# Tuning a nanobody against a NUDIX hydrolase

The starting design is a nanobody modelled against a NUDIX hydrolase from Alphaproteobacteria, where it sits across a helix and the neighbouring strands and loops. All structures and binding effects here are computed estimates that only experiments could confirm.

Target sequence: MLNFSRIRQSGILPFRVQDGELWVLLVTSLETQRWIVPKGRLEPGLTARESAEYEAFEEAGVAGRLETASIGSYRYKKRPEKGGAWCLVRVFPMGVEREFDEYPHAGLRTRKWMPIAEAAKTVDDAELGELILKFGESRGESI

Starting nanobody: DVQLQASGGGSVQAGGSLRLSCVASQNLSGVYPNGWYRQVPGSQRERVALIIPDITKYAGSVEGRFTISRDNAKNSIYLQMNNLKPEDSAVYYCRASYRGHYWGQGTQVTVSS

Co-folded model of the target and the binder:
Amino acid sequence: MLNFSRIRQSGILPFRVQDGELWVLLVTSLETQRWIVPKGRLEPGLTARESAEYEAFEEAGVAGRLETASIGSYRYKKRPEKGGAWCLVRVFPMGVEREFDEYPHAGLRTRKWMPIAEAAKTVDDAELGELILKFGESRGESI
Amino acid sequence: DVQLQASGGGSVQAGGSLRLSCVASQNLSGVYPNGWYRQVPGSQRERVALIIPDITKYAGSVEGRFTISRDNAKNSIYLQMNNLKPEDSAVYYCRASYRGHYWGQGTQVTVSS
């Protein structure tokens, strides 16, 4: 097959400052329990930012101030049993203002707050790890 | 399947008010009505207001005139639209989250000069 179709997704990097340190929230994927950001396919009729905002609530149970500018994009390849397609994820930072106990994916995904350096090492996708480090640097964190 | 029923549209004169309602037709849990959108023919749908679950956000063009609210007991959201202007004329849609997403049928709002 010579024609590649990338699946376009949008995602959220939820963040908070705790004790003067920048922390981000990661979630596990549903089937393989890999550490990722909340993300999904763009919803028809919504912008990437709007889709990502809903994914933050649906997958991680968080809401807050979604920044206008994305921090960039990262790629990953779906597992072969899922078709093996490439996905391109545009990521928006969200300053978390609320964390909810009840939300659509509660009990289906684990969520965990981590410092920037830990989060970058914990995610399985190398490009996502690089994006997390760049986010931290842009906010004045020593990596 | 979950269906959303949006209602309360109609015709009003500029300066008037309308209240839109959006009710999920299934159960009261697991469905999270959370957004109002509007669309004028030939344009893309635009977000008017958001509520998740208690954080509200508005488009700049409606802030101060429109209020989104939630009734948890009825699993419903509302859009109170005050001081309506002709440019508010559109089909209004509601949206909910439920392990995915759902859109309601639209309700027409027409504001005349």

Numbering runs sequentially along each chain and follows no antibody scheme. Target residues are labelled as such, and all others belong to the nanobody.

The site combines exposed aromatic rings with many acidic side chains. Of the three binding loops, CDR2 lays L50, I52 and P53 over the rings of target Y54, F57 and F100. Around that patch, D54 forms a salt bridge with target R98, while K57 and framework R47 pair with target E53. CDR1 rests Y32 against target F57, Y103 and P104, and CDR3 pairs R95 with target E43 and E58. Framework Y37 and W103 cover target L46.

Each variant is built from the running best, initially this design, and compared with it.

## Variant 1: Y32→R and K57→S

Together, Y32→R and K57→S are expected to reduce affinity greatly, so neither is kept. Y32 supplies aromatic packing, and K57 both pairs with target E53 and hydrogen-bonds to the backbone of target G64. Serine is uncharged and probably too short for these jobs. The variant has no reliable modelled position on the target, and either mutation could be responsible.

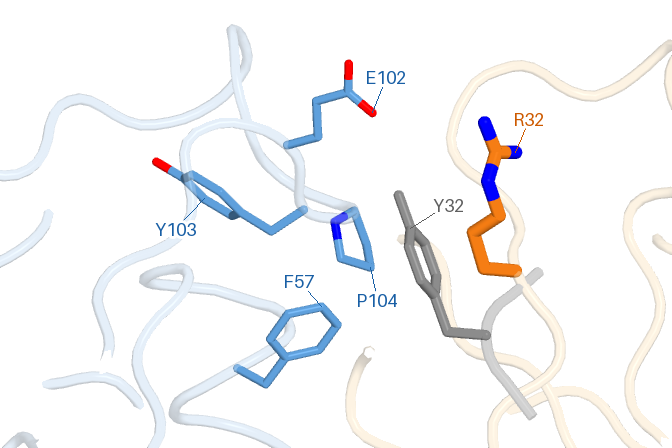
Y32→R beside target F57, Y103 and P104, with the old side chain gray, the new one orange and target residues blue. Dashes in these pictures mark polar contacts in a single prediction; the text goes by what most predictions agree on, which may be fewer bonds.

## Variant 2: H101→R

With H101→R, the nanobody is predicted to bind far more weakly, and the starting design stays. H101 in CDR3 lies against target E43, so a positive charge looks attractive. Yet no convincing complex emerges. Arginine may be too long for the space, since a nearby opposite charge helps only if the geometry permits pairing.

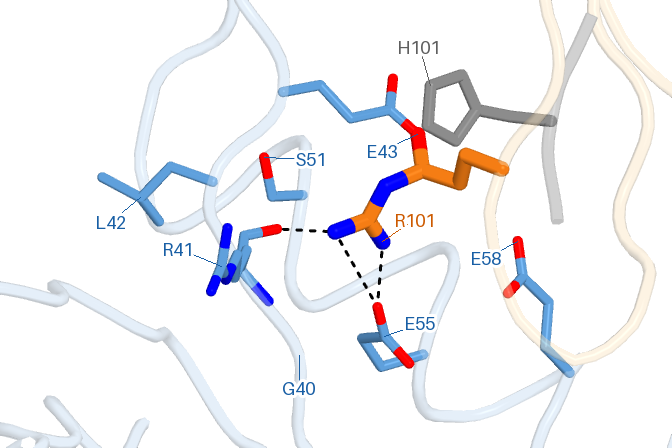
H101→R near target R41, E43, E55 and E58.

## Variant 3: I52→G

I52→G is expected to reduce affinity sharply and is dropped. Isoleucine presses its branched hydrocarbon against target Y54 and F57, whereas glycine has no side chain. The variant cannot be placed with confidence, plausibly because the mutation uncovers those rings and loosens CDR2.

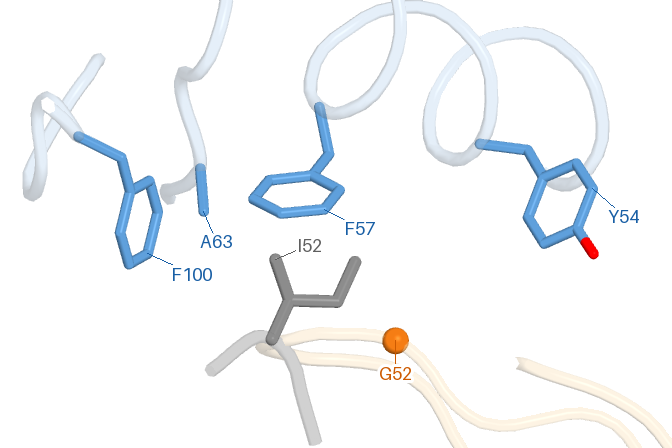
I52→G near target Y54, F57, A63 and F100.

## Variant 4: K57→E

Much weaker binding is predicted for K57→E, so lysine stays. Glutamate would present a negative charge to target E53 and cannot donate lysine's hydrogen bond to the backbone of target G64. No dependable arrangement is found, so repulsion is an inference, but this position is sensitive even when changed alone.

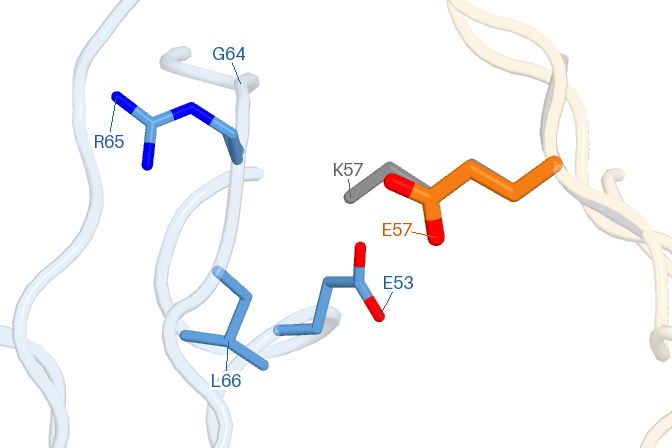
K57→E, overlaid on the earlier design's pose, near target E53 and G64.

## Variant 5: I55→K

The I55→K variant is predicted to bind far more weakly and is set aside. I55 in CDR2 nestles against target A63 and R98. Lysine would bring a positive charge toward that arginine and give up compact nonpolar packing. Both are plausible costs, although the variant's position is too uncertain to show them.

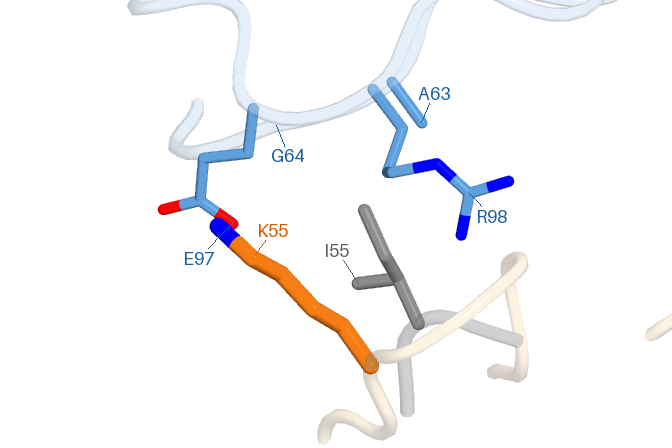
I55→K, overlaid on the earlier design's pose, near target A63, E97 and R98.

## Variant 6: G30→K and R95→I

Combining G30→K with R95→I is expected to enhance affinity, and this becomes the running best. R95 gives up its salt bridges to target E43 and E58 and its contact with target Y54, while I95 meets the nonpolar target L46. Nearby, H101 also reaches target L46, Y37 moves its hydrogen bond from target Y54 to target E50, and S97 loses its bond to target E58.

Salt bridges must repay the cost of stripping water from their charges, so nonpolar packing may be the better trade here. K30 in CDR1 makes no lasting contact, but could still complement the acidic surface from a distance. Neither mutation can take sole credit.

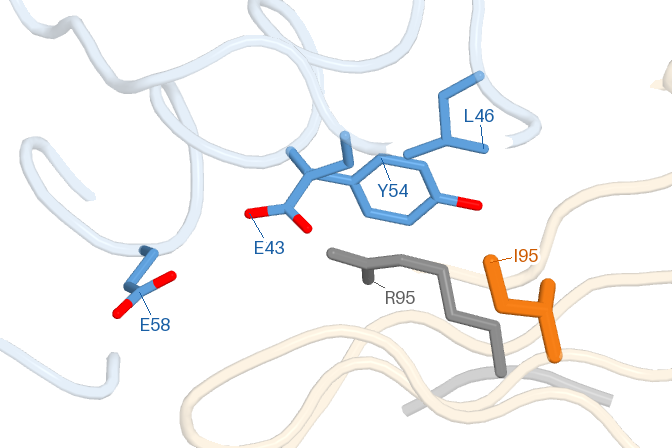
R95→I among target E43, L46, Y54 and E58.

## Variant 7: S97→Q

S97→Q leaves predicted affinity about the same and is not carried forward. In the running best, this CDR3 serine only grazes target Y54. The longer glutamine lies against that residue and hydrogen-bonds to its backbone and to target E58. These bonds may merely replace ones otherwise made with water.

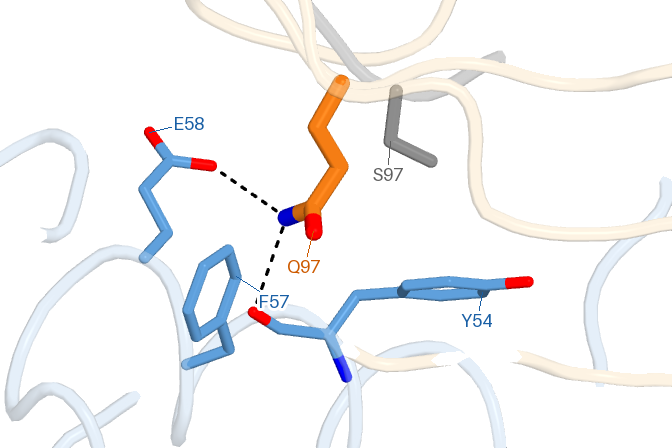
S97→Q beside target Y54, F57 and E58.

## Variant 8: I55→Y

With I55→Y, the design is predicted to bind more tightly, and the mutation joins the running best. Isoleucine at this stage touches target R98 and F100. Tyrosine spreads across target A63, G64, E97 and R98 and hydrogen-bonds to target E97. Its broad ring and polar tip seem to suit this surface, offering reach without the charge that lysine brings.

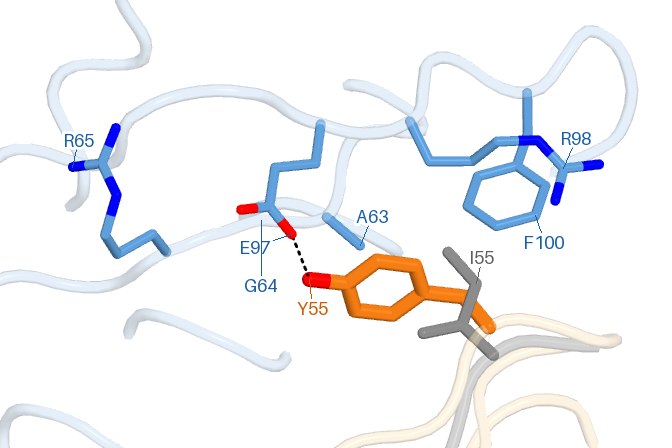
I55→Y beside target A63, G64, E97 and R98.

## Variant 9: Y32→R and L50→Y

The pair Y32→R and L50→Y is expected to reduce affinity and is discarded. Y32 touches target P104, whereas R32 finds no stable partner. Y50 keeps leucine's contact with target Y54 and adds target E53, but D54 exchanges its salt bridge to target R98 for a backbone hydrogen bond. The larger ring may nudge CDR2, though the loss at position 32 could matter as much.

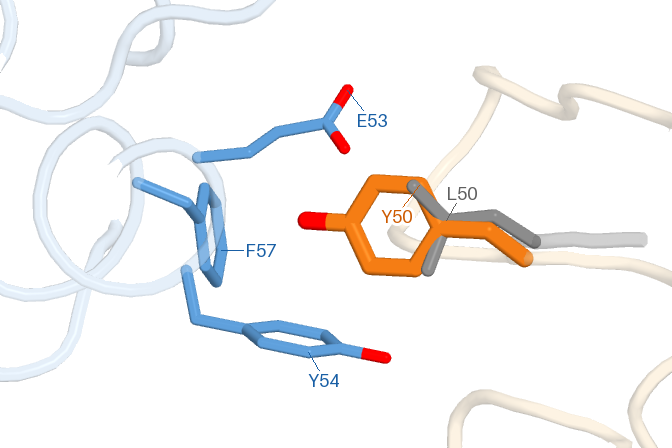
L50→Y beside target E53, Y54 and F57.

## Variant 10: D54→N and Y55→R

A large drop in affinity is predicted for D54→N with Y55→R, so the running best stands. Asparagine removes the charge that pairs with target R98, and arginine replaces a well-seated ring with a positive charge beside that same residue. Attraction may turn into repulsion, but the complex is poorly defined and the two effects cannot be separated.

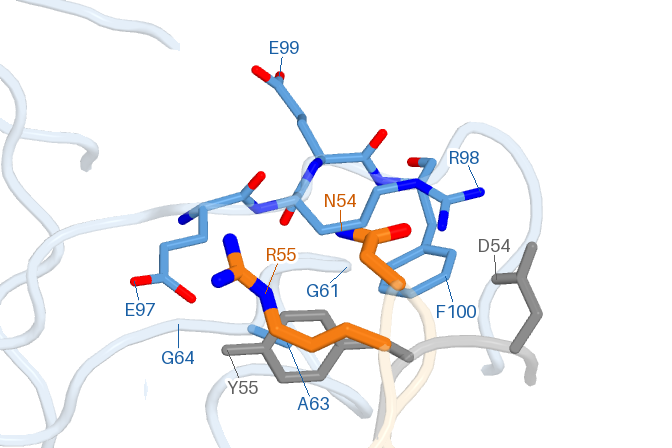
D54→N and Y55→R, overlaid on the earlier design's pose, near target E97 and R98.

## Variant 11: I52→S

I52→S is expected to reduce affinity greatly and is rejected. I52 now rests on target F57 and F100, and with serine the nanobody finds no trustworthy placement. Together with the glycine result, this suggests that the aromatic patch needs nonpolar bulk here.

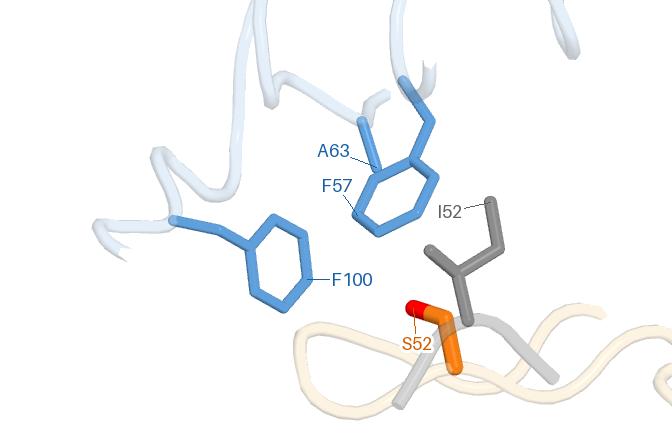
I52→S, overlaid on the earlier design's pose, near target F57, A63 and F100.

## Variant 12: P33→A

Tighter binding is predicted for P33→A, which enters the running best. Proline in CDR1 touches target Y54 and F57, and alanine retains only the former. Elsewhere, K30 settles against target E102 and Y98 against target P104, while Y32 leaves target P104 and W103 leaves target G45. Removing proline's backbone constraint may let the loops sit more favorably.

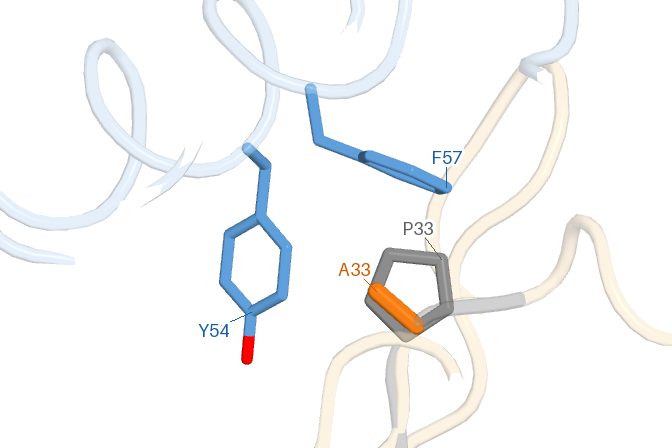
P33→A beside target Y54 and F57.

## Variant 13: D54→S

The D54→S variant is predicted to bind much more weakly, so aspartate remains. The salt bridge to target R98 gives way to a glancing contact, and the nanobody shifts. Y32 gains target F57, but K30 loses target E102 and V31 loses target Y103. This suggests that the charge pair helps position loops beyond its own.

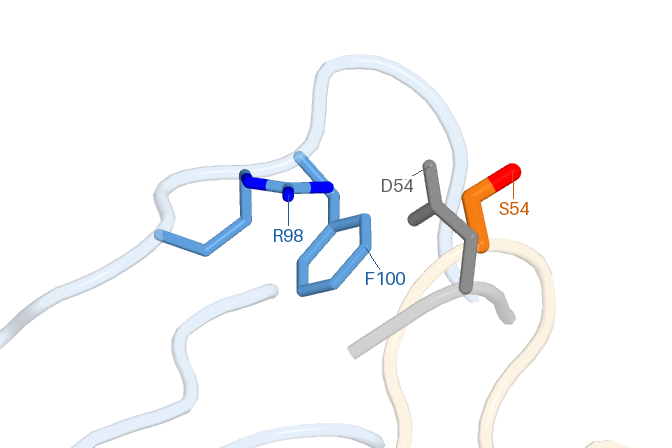
D54→S beside target R98 and F100.

## Variant 14: P53→I and S97→Y

Affinity is expected to hold roughly steady with P53→I and S97→Y, and neither is adopted. I53 covers target F57 and F100 just as proline does. Y97 keeps contact with target Y54, adds a backbone hydrogen bond to it and reaches target L46. In CDR1, Y32 gains contacts while K30 and V31 lose some, so gains and losses may cancel.

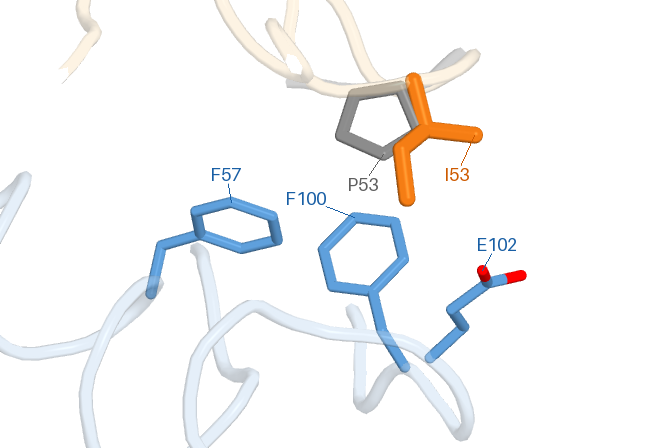
P53→I near target F57, F100 and E102.

## Variant 15: L50→N and R99→N

With L50→N and R99→N, the nanobody is predicted to bind more weakly, and both are dropped. Leucine sits against target Y54, whereas the polar N50 only brushes target E53 and Y54. In CDR3, N99 loses the backbone hydrogen bond that R99 makes to target E58. K30 and V31 also lose packing. Poorer coverage of the ring, a displaced CDR3 or both could explain the result.

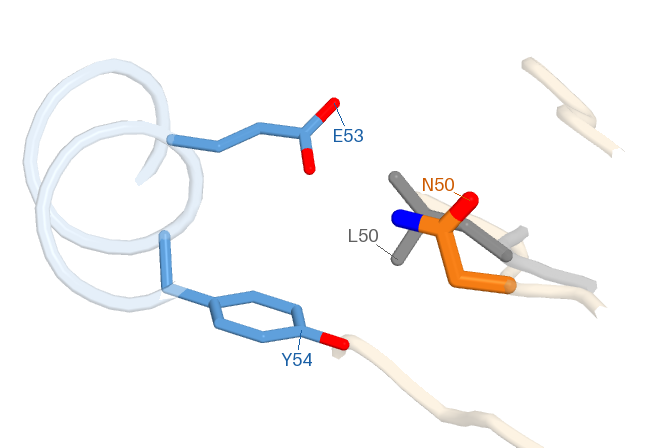
L50→N beside target E53 and Y54.

## Variant 16: G100→K and H101→A

G100→K with H101→A leaves expected affinity essentially unchanged, so the running best stands. G100 skims target E58, and K100 makes similarly faint contact with target E43. A101 gives up histidine's contacts with target L46 and Y54 but stays against target E43, adding a backbone hydrogen bond. Y37 regains its bond to target Y54. Histidine thus appears replaceable in this pairing, and the earlier trouble with arginine may reflect its size or charge.

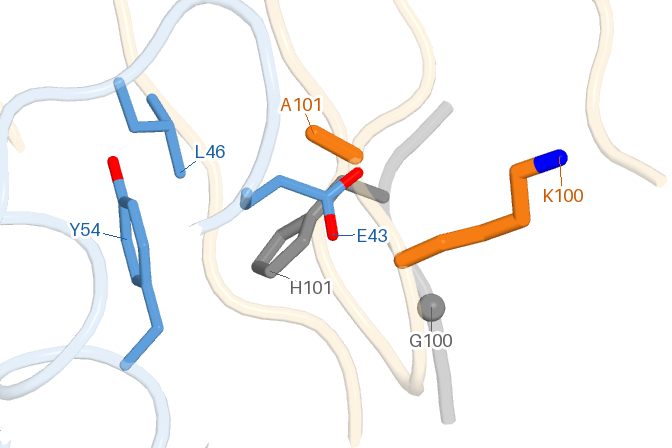
G100→K and H101→A near target E43, L46 and Y54.

## The final design

The best design overall carries G30→K, P33→A, I55→Y and R95→I. It is predicted to bind far more tightly than the start, with a confidently modelled interface.

Final nanobody: DVQLQASGGGSVQAGGSLRLSCVASQNLSKVYANGWYRQVPGSQRERVALIIPDYTKYAGSVEGRFTISRDNAKNSIYLQMNNLKPEDSAVYYCIASYRGHYWGQGTQVTVSS

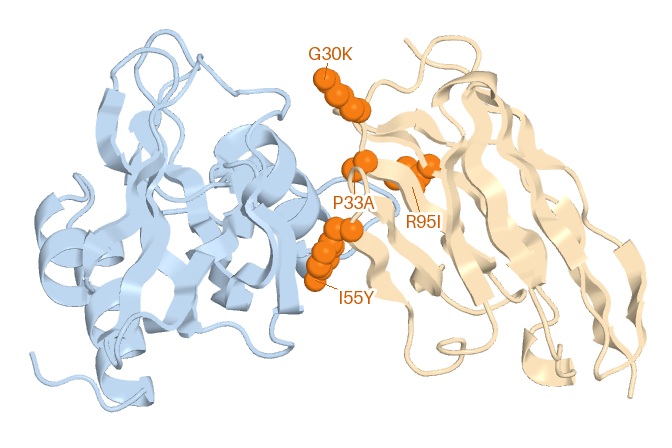
The final complex, with the target pale blue, the nanobody pale orange and the side chains that differ from the start as orange spheres.

## What this target wants from a binder

The predictions favor nonpolar cover for target Y54, F57 and F100, supplied by L50, I52 and P53, with the clearest evidence for bulk at position 52. Around it they favor matched charges: acidic D54 against target R98, and basic K57, alongside R47, against target E53. Position 55 does best with a neutral aromatic side chain that can hydrogen-bond to target E97.

Alanine is preferred to proline at position 33. K30 and I95 are favored as a pair, although only K30 retains a steady contact in the final model, a salt bridge with target E102. Y37, H101 and W103 cover target L46.

The predictions argue against shrinking I52, removing the charge of D54, reversing that of K57, placing a positive charge at position 55 or putting arginine at position 101. Extra contacts at position 97 bring no clear predicted gain, so a new contact is best judged by what happens across the whole interface.